# Tuning a minibinder against a NigD-like protein

The target was a NigD-like C-terminal beta sandwich domain-containing protein from Prevotellaceae, possibly just one domain of it. The site spanned several beta strands and nearby loops.

Target sequence: MRIGTLLTVILLFISCHSEHYKTGDGKYSYLRSDFVEAHTSTVGVFDYVVTDDGDTLSMQPYMKVSWAQTPDSLYRCLLYYNHVNGYAEPVSARSVPVVACKKAADIDTVFMDKLTFESAWISRNRKYLNVGFSVKTGKDGTTDRTQRIGLVCDSIVNRTNGRKDMYLRIFHEQNGVPEYYSSKGYMSLPLQGTSEGTTIHLSANTYNGKVEKTVSY

Starting 92-residue minibinder: MSKKLKKALKELKKLSEEKIDKLPLSEKEKKRAIKLLEYAADGGKKLLKFKYDPNDKDGGLYILEPDDDDDDGTHSDEELTEFVERLVKKNK

Predicted structure:
């Protein structure tokens, strides 16, 4: 059994992957992980989530998170939870950054330091392009340098049929941070305002050369 | 991940369904168990944390190092398996 049991759960939820082997999993509760928008009822307290499928699940119990300091707001996060009769019993939540896609011309230096590209997909409710990646990181004991990550838009090109091609790159600045081990991250790009039928071309500079991924909106 | 660690992580997932908070565990043990569940769900990699700086002209999404409390260092599959097995045995 590879990493695939956990990735399979994520892939089934995220990529519409339907051909997974099931050995009685339907009878047993197990920990789910989903990308959601979590709502704050008060500072640092999640009372419900909206899943990427568009379902609203109440949090039972309410979940305290120190990083969600704006009340009455939606926070993009990866929620680890047990799903019980239409509500979520939370175990933990990890913030997922929501990024703007900056035009390449507006950036002084577009850093293309190497990373590992893992995934890119449009959420089932069509609100986000999600991008999964890993970077190498670590401490050398004295530096306070930090890496940067993001998305850069090179161009949006109109086709003769009226549809668009959107060309994005993963921006990554290693900034001299040591490469001692790999850690995984996700970021979400809001798709509000993106034309129906747009083809998104995402590229990344990886340790094995340039990778290109195409996703249809 | 080793076969033994994958089996141990399945037992930990089962334990989480019974509410880790209700088990007779120290707060440190609960915190570590929750981190291991996240680790298992994430394919054996720790998740990064981020900081947004609205003053950065180039779009400042900064990657933070994991908290020291979150990073017990790199543990072997055997060490992680042993911790999980002790946790499971402790909660008969």
């Amino acid at each position: 059994m590879r990493i695939g049991t956990l990735l399979t759960v994520i892939l089934l939820f995220i990529s519409c992957h339907s051909e997974h082997y099931k050995t009685g999993d339907g009878k047993y509760s197990y920990l789910r992980s989903d990308f959601v928008e979590a709502h704050t009822s008060t500072v640092g307290v999640f009372d419900y989530v909206v899943t990427d499928d568009g379902d609203t699940l109440s949090m039972q119990p309410y979940m305290k998170v120190s990083w969600a300091q704006t009340p009455d707001s939606l926070y993009r996060c990866l929620l680890y939870y047990n799903h019980v009769n239409g509500y979520a019993e939370p175990v933990s939540a990890r913030s997922v950054p929501v990024v703007a896609c900056k035009k390449a011309a507006d950036i002084d230096t577009v850093f293309m330091d190497k990373l590992t590209f893992e995934s890119a997909w449009i959420s089932r409710n069509r609100k986000y392009l999600n991008v999964g990646f890993s970077v190498k990181t670590g401490k050398d004991g004295t530096t306070d340098r930090t890496q940067r990550i993001g998305l850069v838009c090179d161009s949006i090109v109109n086709r003769t049929n009226g549809r668009k091609d959107m060309y994005l790159r993963i921006f990554h600045e290693q900034n001299g941070v040591p490469e001692y081990y790999s850690s995984k991250g996700y970021m979400s790009l809001p798709l509000q305002g993106t034309s129906e039928g747009t083809t998104i071309h995402l590229s990344a500079n990886t340790y094995n050369g340039k990778v290109e991924k195409t996703v249809s909106y | 991940m080793s076969k033994k660690l994958k089996k141990a992580l399945k037992e930990l997932k089962k334990l989480s369904e019974e509410k880790i908070d209700k088990l007779p565990l120290s707060e440190k043990e609960k915190k570590r168990a929750i981190k291991l569940l996240e680790y298992a769900a994430d394919g054996g990699k720790k998740l990064l944390k981020f900081k947004y700086d609205p003053n950065d002209k180039d779009g400042g999404l900064y990657i933070l190092e994991p908290d020291d409390d979150d990073d017990d260092g790199t543990h072997s599959d055997e060490e992680l398996t042993e911790f999980v097995e002790r946790l499971v045995k402790k909660n008969k």

Initially, binder helix 3 lay against target Tyr80, Val91 and Arg94, the following loop paired with target Lys184, and strand 2 ran along target Gln147 and Ile149. All structures and binding changes here were computed, not measured. Each round was built on, and compared with, the best sequence so far, the working design.

## Helix 3 and the following loop

Round 1 swapped binder Ala40 to Phe and Lys46 to Phe. Ala40 had no lasting target contact, while Lys46 paired backbone to backbone with target Lys184. The predicted gain was large, and both swaps were carried forward. Phe46 kept that hydrogen bond, and Phe40 found no stable partner. Elsewhere, binder Leu47 gained contact with target Tyr80 and binder Thr74 with target Tyr181, while binder Glu17 left target Ser29. The rings may have helped seat the loop, but neither could be credited alone.

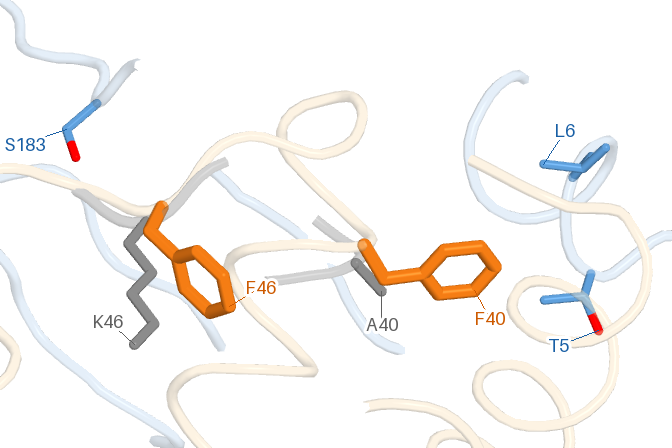
Lys46 to Phe and Ala40 to Phe, with old side chains gray, new ones orange, and target Thr5, Leu6 and Ser183 blue. In every panel, a dashed line is a polar contact in that particular model; some don't hold up in repeat predictions, and the text doesn't count them.

Round 2 changed binder Glu38 to Ala and Leu48 to Lys. Glu38 had rested on target Tyr80, hydrogen-bonded to Ser92 and formed a salt bridge with Arg94. Leu48 had nestled against target Val135, Ser183 and Lys184, pairing with the Lys184 backbone. The variant was predicted to bind far worse. It had no reliable placement, perhaps because alanine removed polar bonds, lysine put charge against a nonpolar patch, or both.

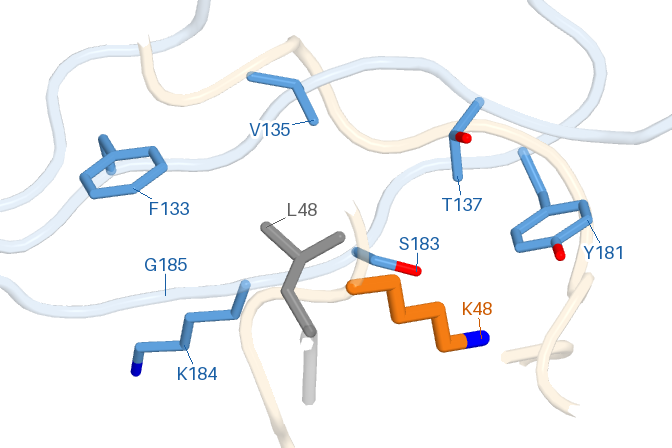
Leu48 to Lys, overlaid on the earlier pose near target Val135, Ser183 and Lys184.

Round 3 took binder Phe40, which lacked a steady target partner, to Trp. The predicted effect was strongly negative. Trp40 found no partner either, but the binder moved and its Thr74 left target Tyr181. Possibly the larger ring disturbed the binder's own packing.

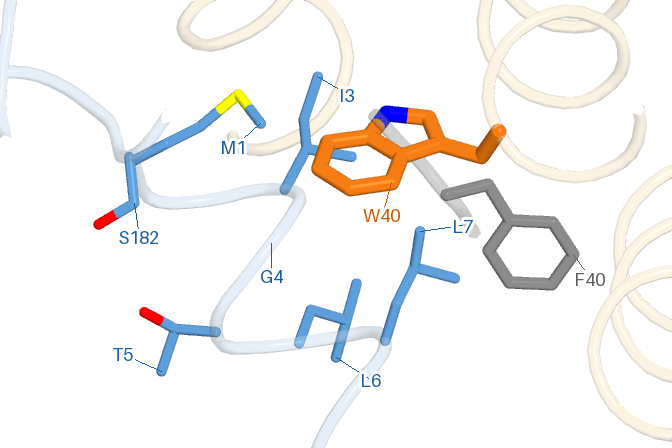
Phe40 to Trp, with target Ile3, Thr5, Leu6 and Ser182.

Round 4 shortened binder Glu38, the partner of target Tyr80, Ser92 and Arg94, to Asp. This came out far behind in the prediction, with no dependable binding arrangement. Since the charge was unchanged, glutamate's extra reach probably mattered, and alanine would have lacked it too.

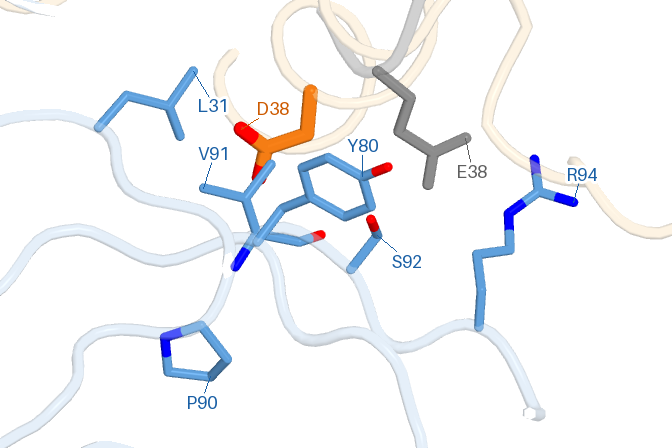
Glu38 to Asp, overlaid on the earlier pose near target Tyr80, Ser92 and Arg94.

Round 5 combined binder Leu37 to Arg with Leu48 to Pro. Leu37 had only grazed target Val91, whereas Leu48 sat against target Val135 and bonded to Lys184. The predicted loss was large, and the binder's position became uncertain. Proline lacks both leucine's reach and a backbone NH, a plausible cause, although the arginine may have contributed.

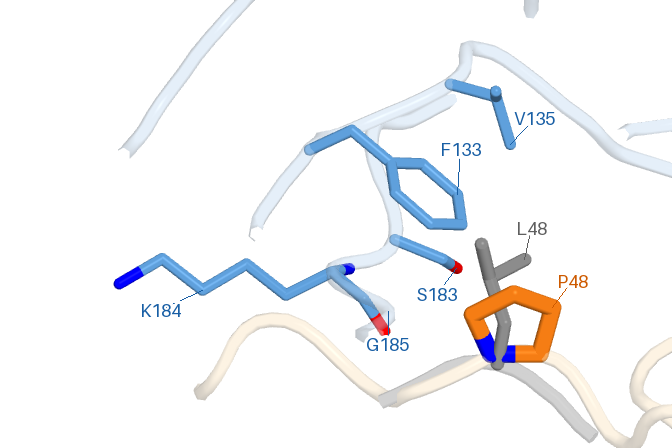
Leu48 to Pro, with target Val135, Ser183 and Lys184.

## The flanks and the central loop

Round 6 changed binder Glu17 to Asp and Leu64 to Ala. Glu17 had brushed target Tyr30, while Leu64 lay against target Phe133, Val135, Gln147 and Ile149 and paired with the Gln147 backbone. The pair was predicted to be tolerated, with no clear change, so the working design stayed. Asp17 lightly touched target Tyr28, Ser29 and Asn82, Ala64 lost contact, and the binder shifted, its Asp56 replacing Asp53 as the partner of target Arg148. Binder Ile63 had occupied much the same patch at the start, so a neighbor may have been able to fill in.

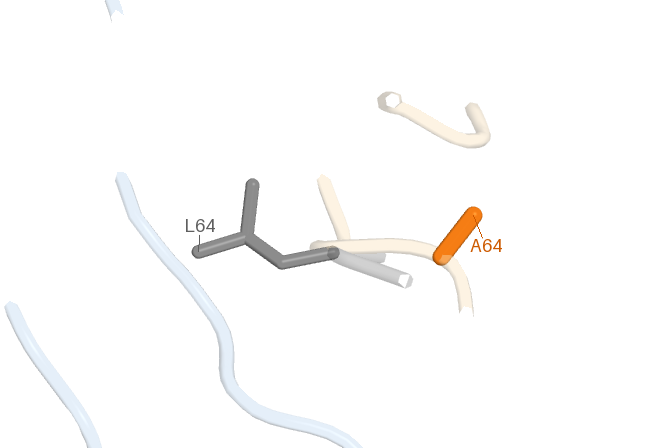
Leu64 to Ala, with the old binder overlaid on the new pose and no target residue close enough to draw.

Round 7 swapped binder Ser16, in glancing contact with target Asn82, to Thr. It was predicted to be highly damaging, and no trustworthy pose emerged. So faint a contact did not explain this; perhaps a beta-branched side chain strained the loop before helix 2.

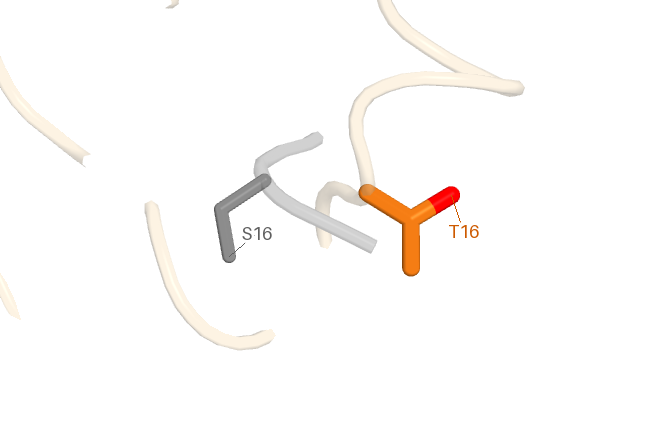
Ser16 to Thr, overlaid on the earlier pose with no target residue close enough to draw.

Round 8 changed only binder Leu48, seated against target Val135, Ser183 and Lys184, to Asn. The result was a large predicted loss, without a credible docked position. Asparagine is near leucine in size but polar, suggesting that this spot needed nonpolar bulk, which also fit the lysine and proline variants.

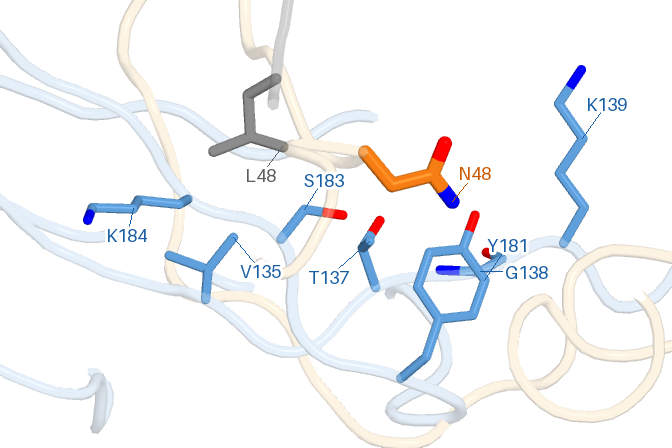
Leu48 to Asn, overlaid on the earlier pose near target Val135, Ser183 and Lys184.

Round 9 paired binder Ser16 to Val with Asp67 to Asn. Ser16 had skimmed target Asn82, and Asp67 had a salt bridge to target Arg94. The variant fell far behind in the prediction and could not be placed reliably. Valine is beta-branched like threonine, but the lost charge could also have been responsible.

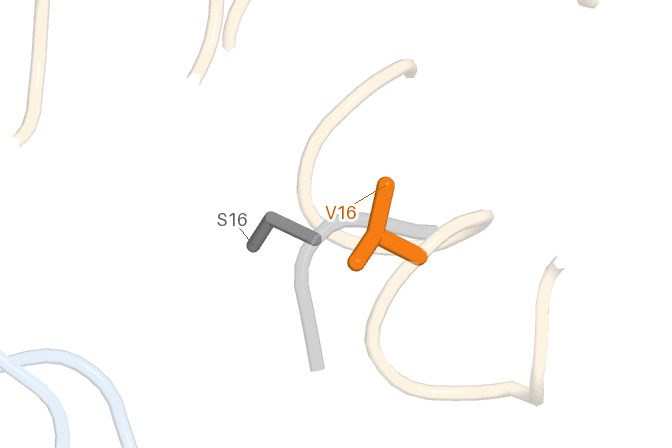
Ser16 to Val, overlaid on the earlier pose with no target residue within drawing range.

## Helix 3, strand 1 and the supporting helices

Round 10 swapped binder Lys10 to Arg and Ile34 to Phe. Lys10 had no regular target contact, while Ile34 leaned on target Val91. Binding was predicted to be much worse, with the pose unresolved. A rigid ring may have crowded Val91, though the swaps were not tested separately.

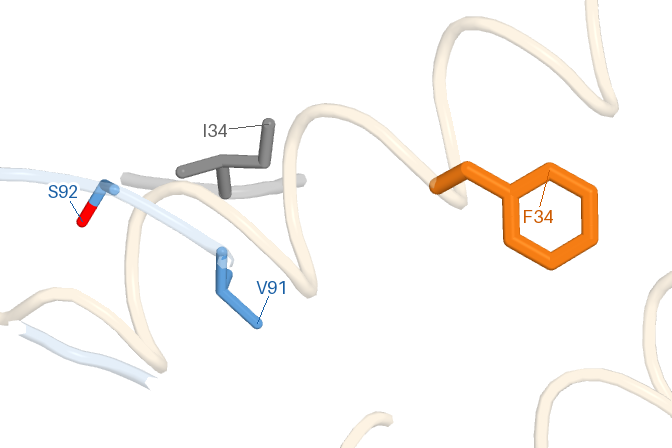
Ile34 to Phe, overlaid on the earlier pose near target Val91 and Ser92.

Round 11 changed binder Leu37 to Phe and Phe50 to Glu. Leu37 had just reached target Val91, and Phe50 had covered target Pro97, Phe133, Ile149 and Gly185. The predicted effect was sharply negative, leaving no convincing complex. Burying a carboxylate in that greasy patch was the likelier problem, but position 37 could not be excluded.

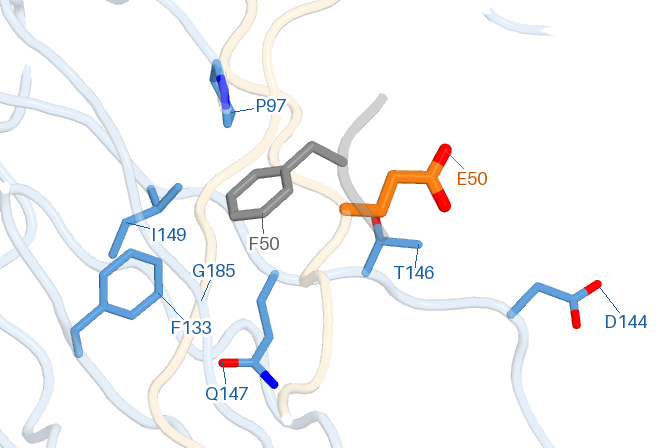
Phe50 to Glu, overlaid on the earlier pose near target Pro97, Phe133 and Ile149.

Round 12 took binder Leu87, in helix 4 with no lasting target contact, to Val. It was predicted to be advantageous and joined the working design. Val87 stayed off the interface, but the binder shifted. Its Leu15 backbone hydrogen-bonded to target Asn82, its Ser16 met target Glu89, and its Glu17 paired backbones with target Pro90, while its Thr74 left target Tyr181. The benefit was presumably indirect, through altered helix packing.

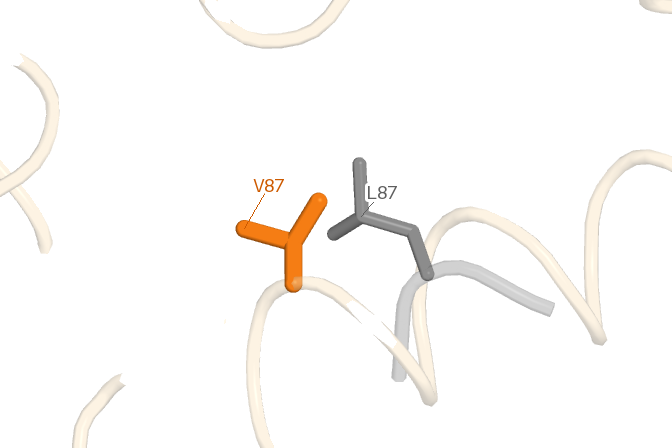
Leu87 to Val, with no target residue close enough to draw.

## The loops on either side of the binder's strands

Round 13 combined binder Phe46 to Asn with His75 to Lys. Phe46 had a backbone bond to target Lys184, and His75 had no steady target partner. A large predicted loss followed, with no well-defined pose. Asparagine could make the same backbone bond, so the contacts did not explain this; either swap may have unsettled a loop.

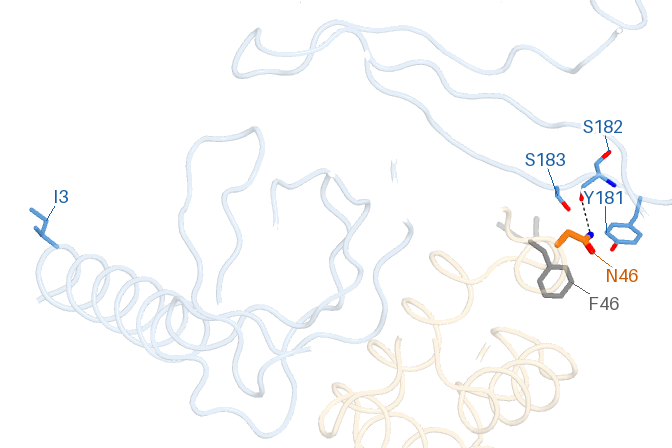
Phe46 to Asn, with target Ile3, Tyr181, Ser182 and Ser183.

Round 14 swapped binder Gly44 to Phe and Lys45 to Thr. Gly44 had no persistent target contact, but Lys45 formed a salt bridge with target Glu118, hydrogen-bonded to Ser134 and lay against Lys184. The pair was predicted to be very damaging, and the binding mode became unclear. Threonine probably lacked the necessary charge and reach, and the loop may also have needed glycine's flexibility.

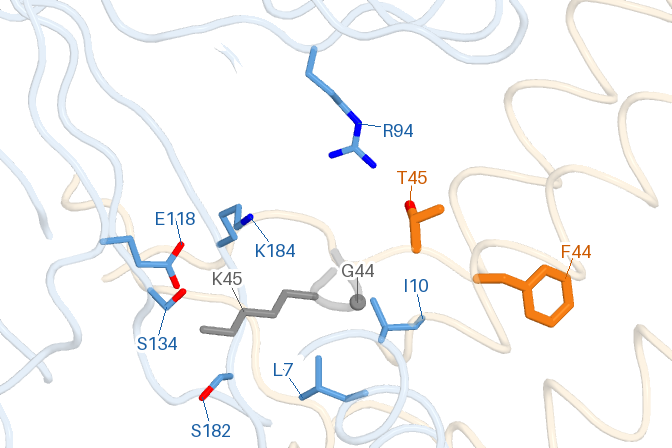
Lys45 to Thr and Gly44 to Phe, overlaid on the earlier pose near target Glu118, Ser134 and Lys184.

Round 15 changed binder Glu65, by then without steady target contact, to Pro. It came out ahead in the prediction and was kept. Pro65 rested on target Asp144, and the binder shifted. Its Asp42 met target Lys184, and its Asp58 took over from Asp53 in bridging to target Arg148, though close to the like-charged target Asp108. Binder Asp56 lost its bridge to target Lys102, and binder Leu61 left target Phe171. Proline may have stiffened the loop while removing a negative charge near Asp144.

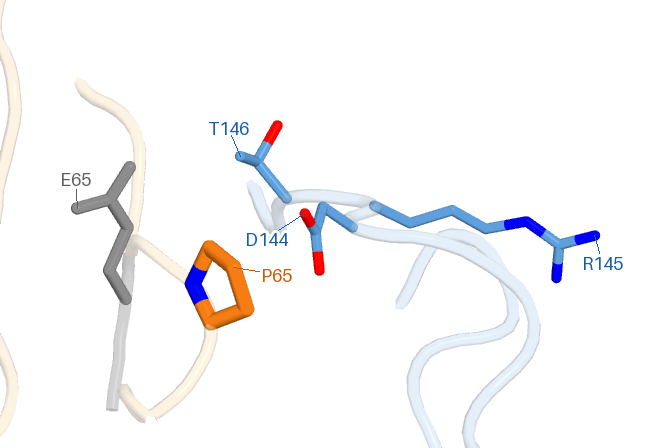
Glu65 to Pro, with target Asp144, Arg145 and Thr146.

## The whole interface

The best design carried Ala40 to Phe, Lys46 to Phe, Glu65 to Pro and Leu87 to Val. It was predicted to bind far better than the start, with a confidently modelled interface.

Final sequence: MSKKLKKALKELKKLSEEKIDKLPLSEKEKKRAIKLLEYFADGGKFLLKFKYDPNDKDGGLYILPPDDDDDDGTHSDEELTEFVERVVKKNK

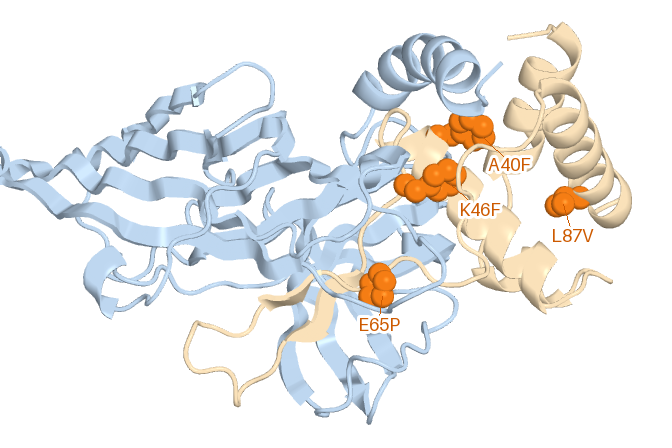
The final complex, with the target pale blue, the binder pale orange and the changed side chains as orange spheres.

The predictions favored a long acidic side chain at binder position 38, reaching target Ser92 and Arg94, and a nonpolar leucine at 48 against target Val135. Paired swaps suggested, less firmly, keeping binder Ile34 on target Val91, binder Lys45 by target Glu118, and aromatic binder Phe50 over target Phe133. Backbone pairing with target Lys184, Gln147 and Ile149 framed these contacts.

Around them, the predictions preferred binder Ser16, phenylalanines at 40 and 46, Pro65 and Val87, probably in large part for their effects on shape. They argued against shortening position 38, making 48 or probably 50 polar, enlarging 40 to tryptophan, or putting a beta-branched residue at 16.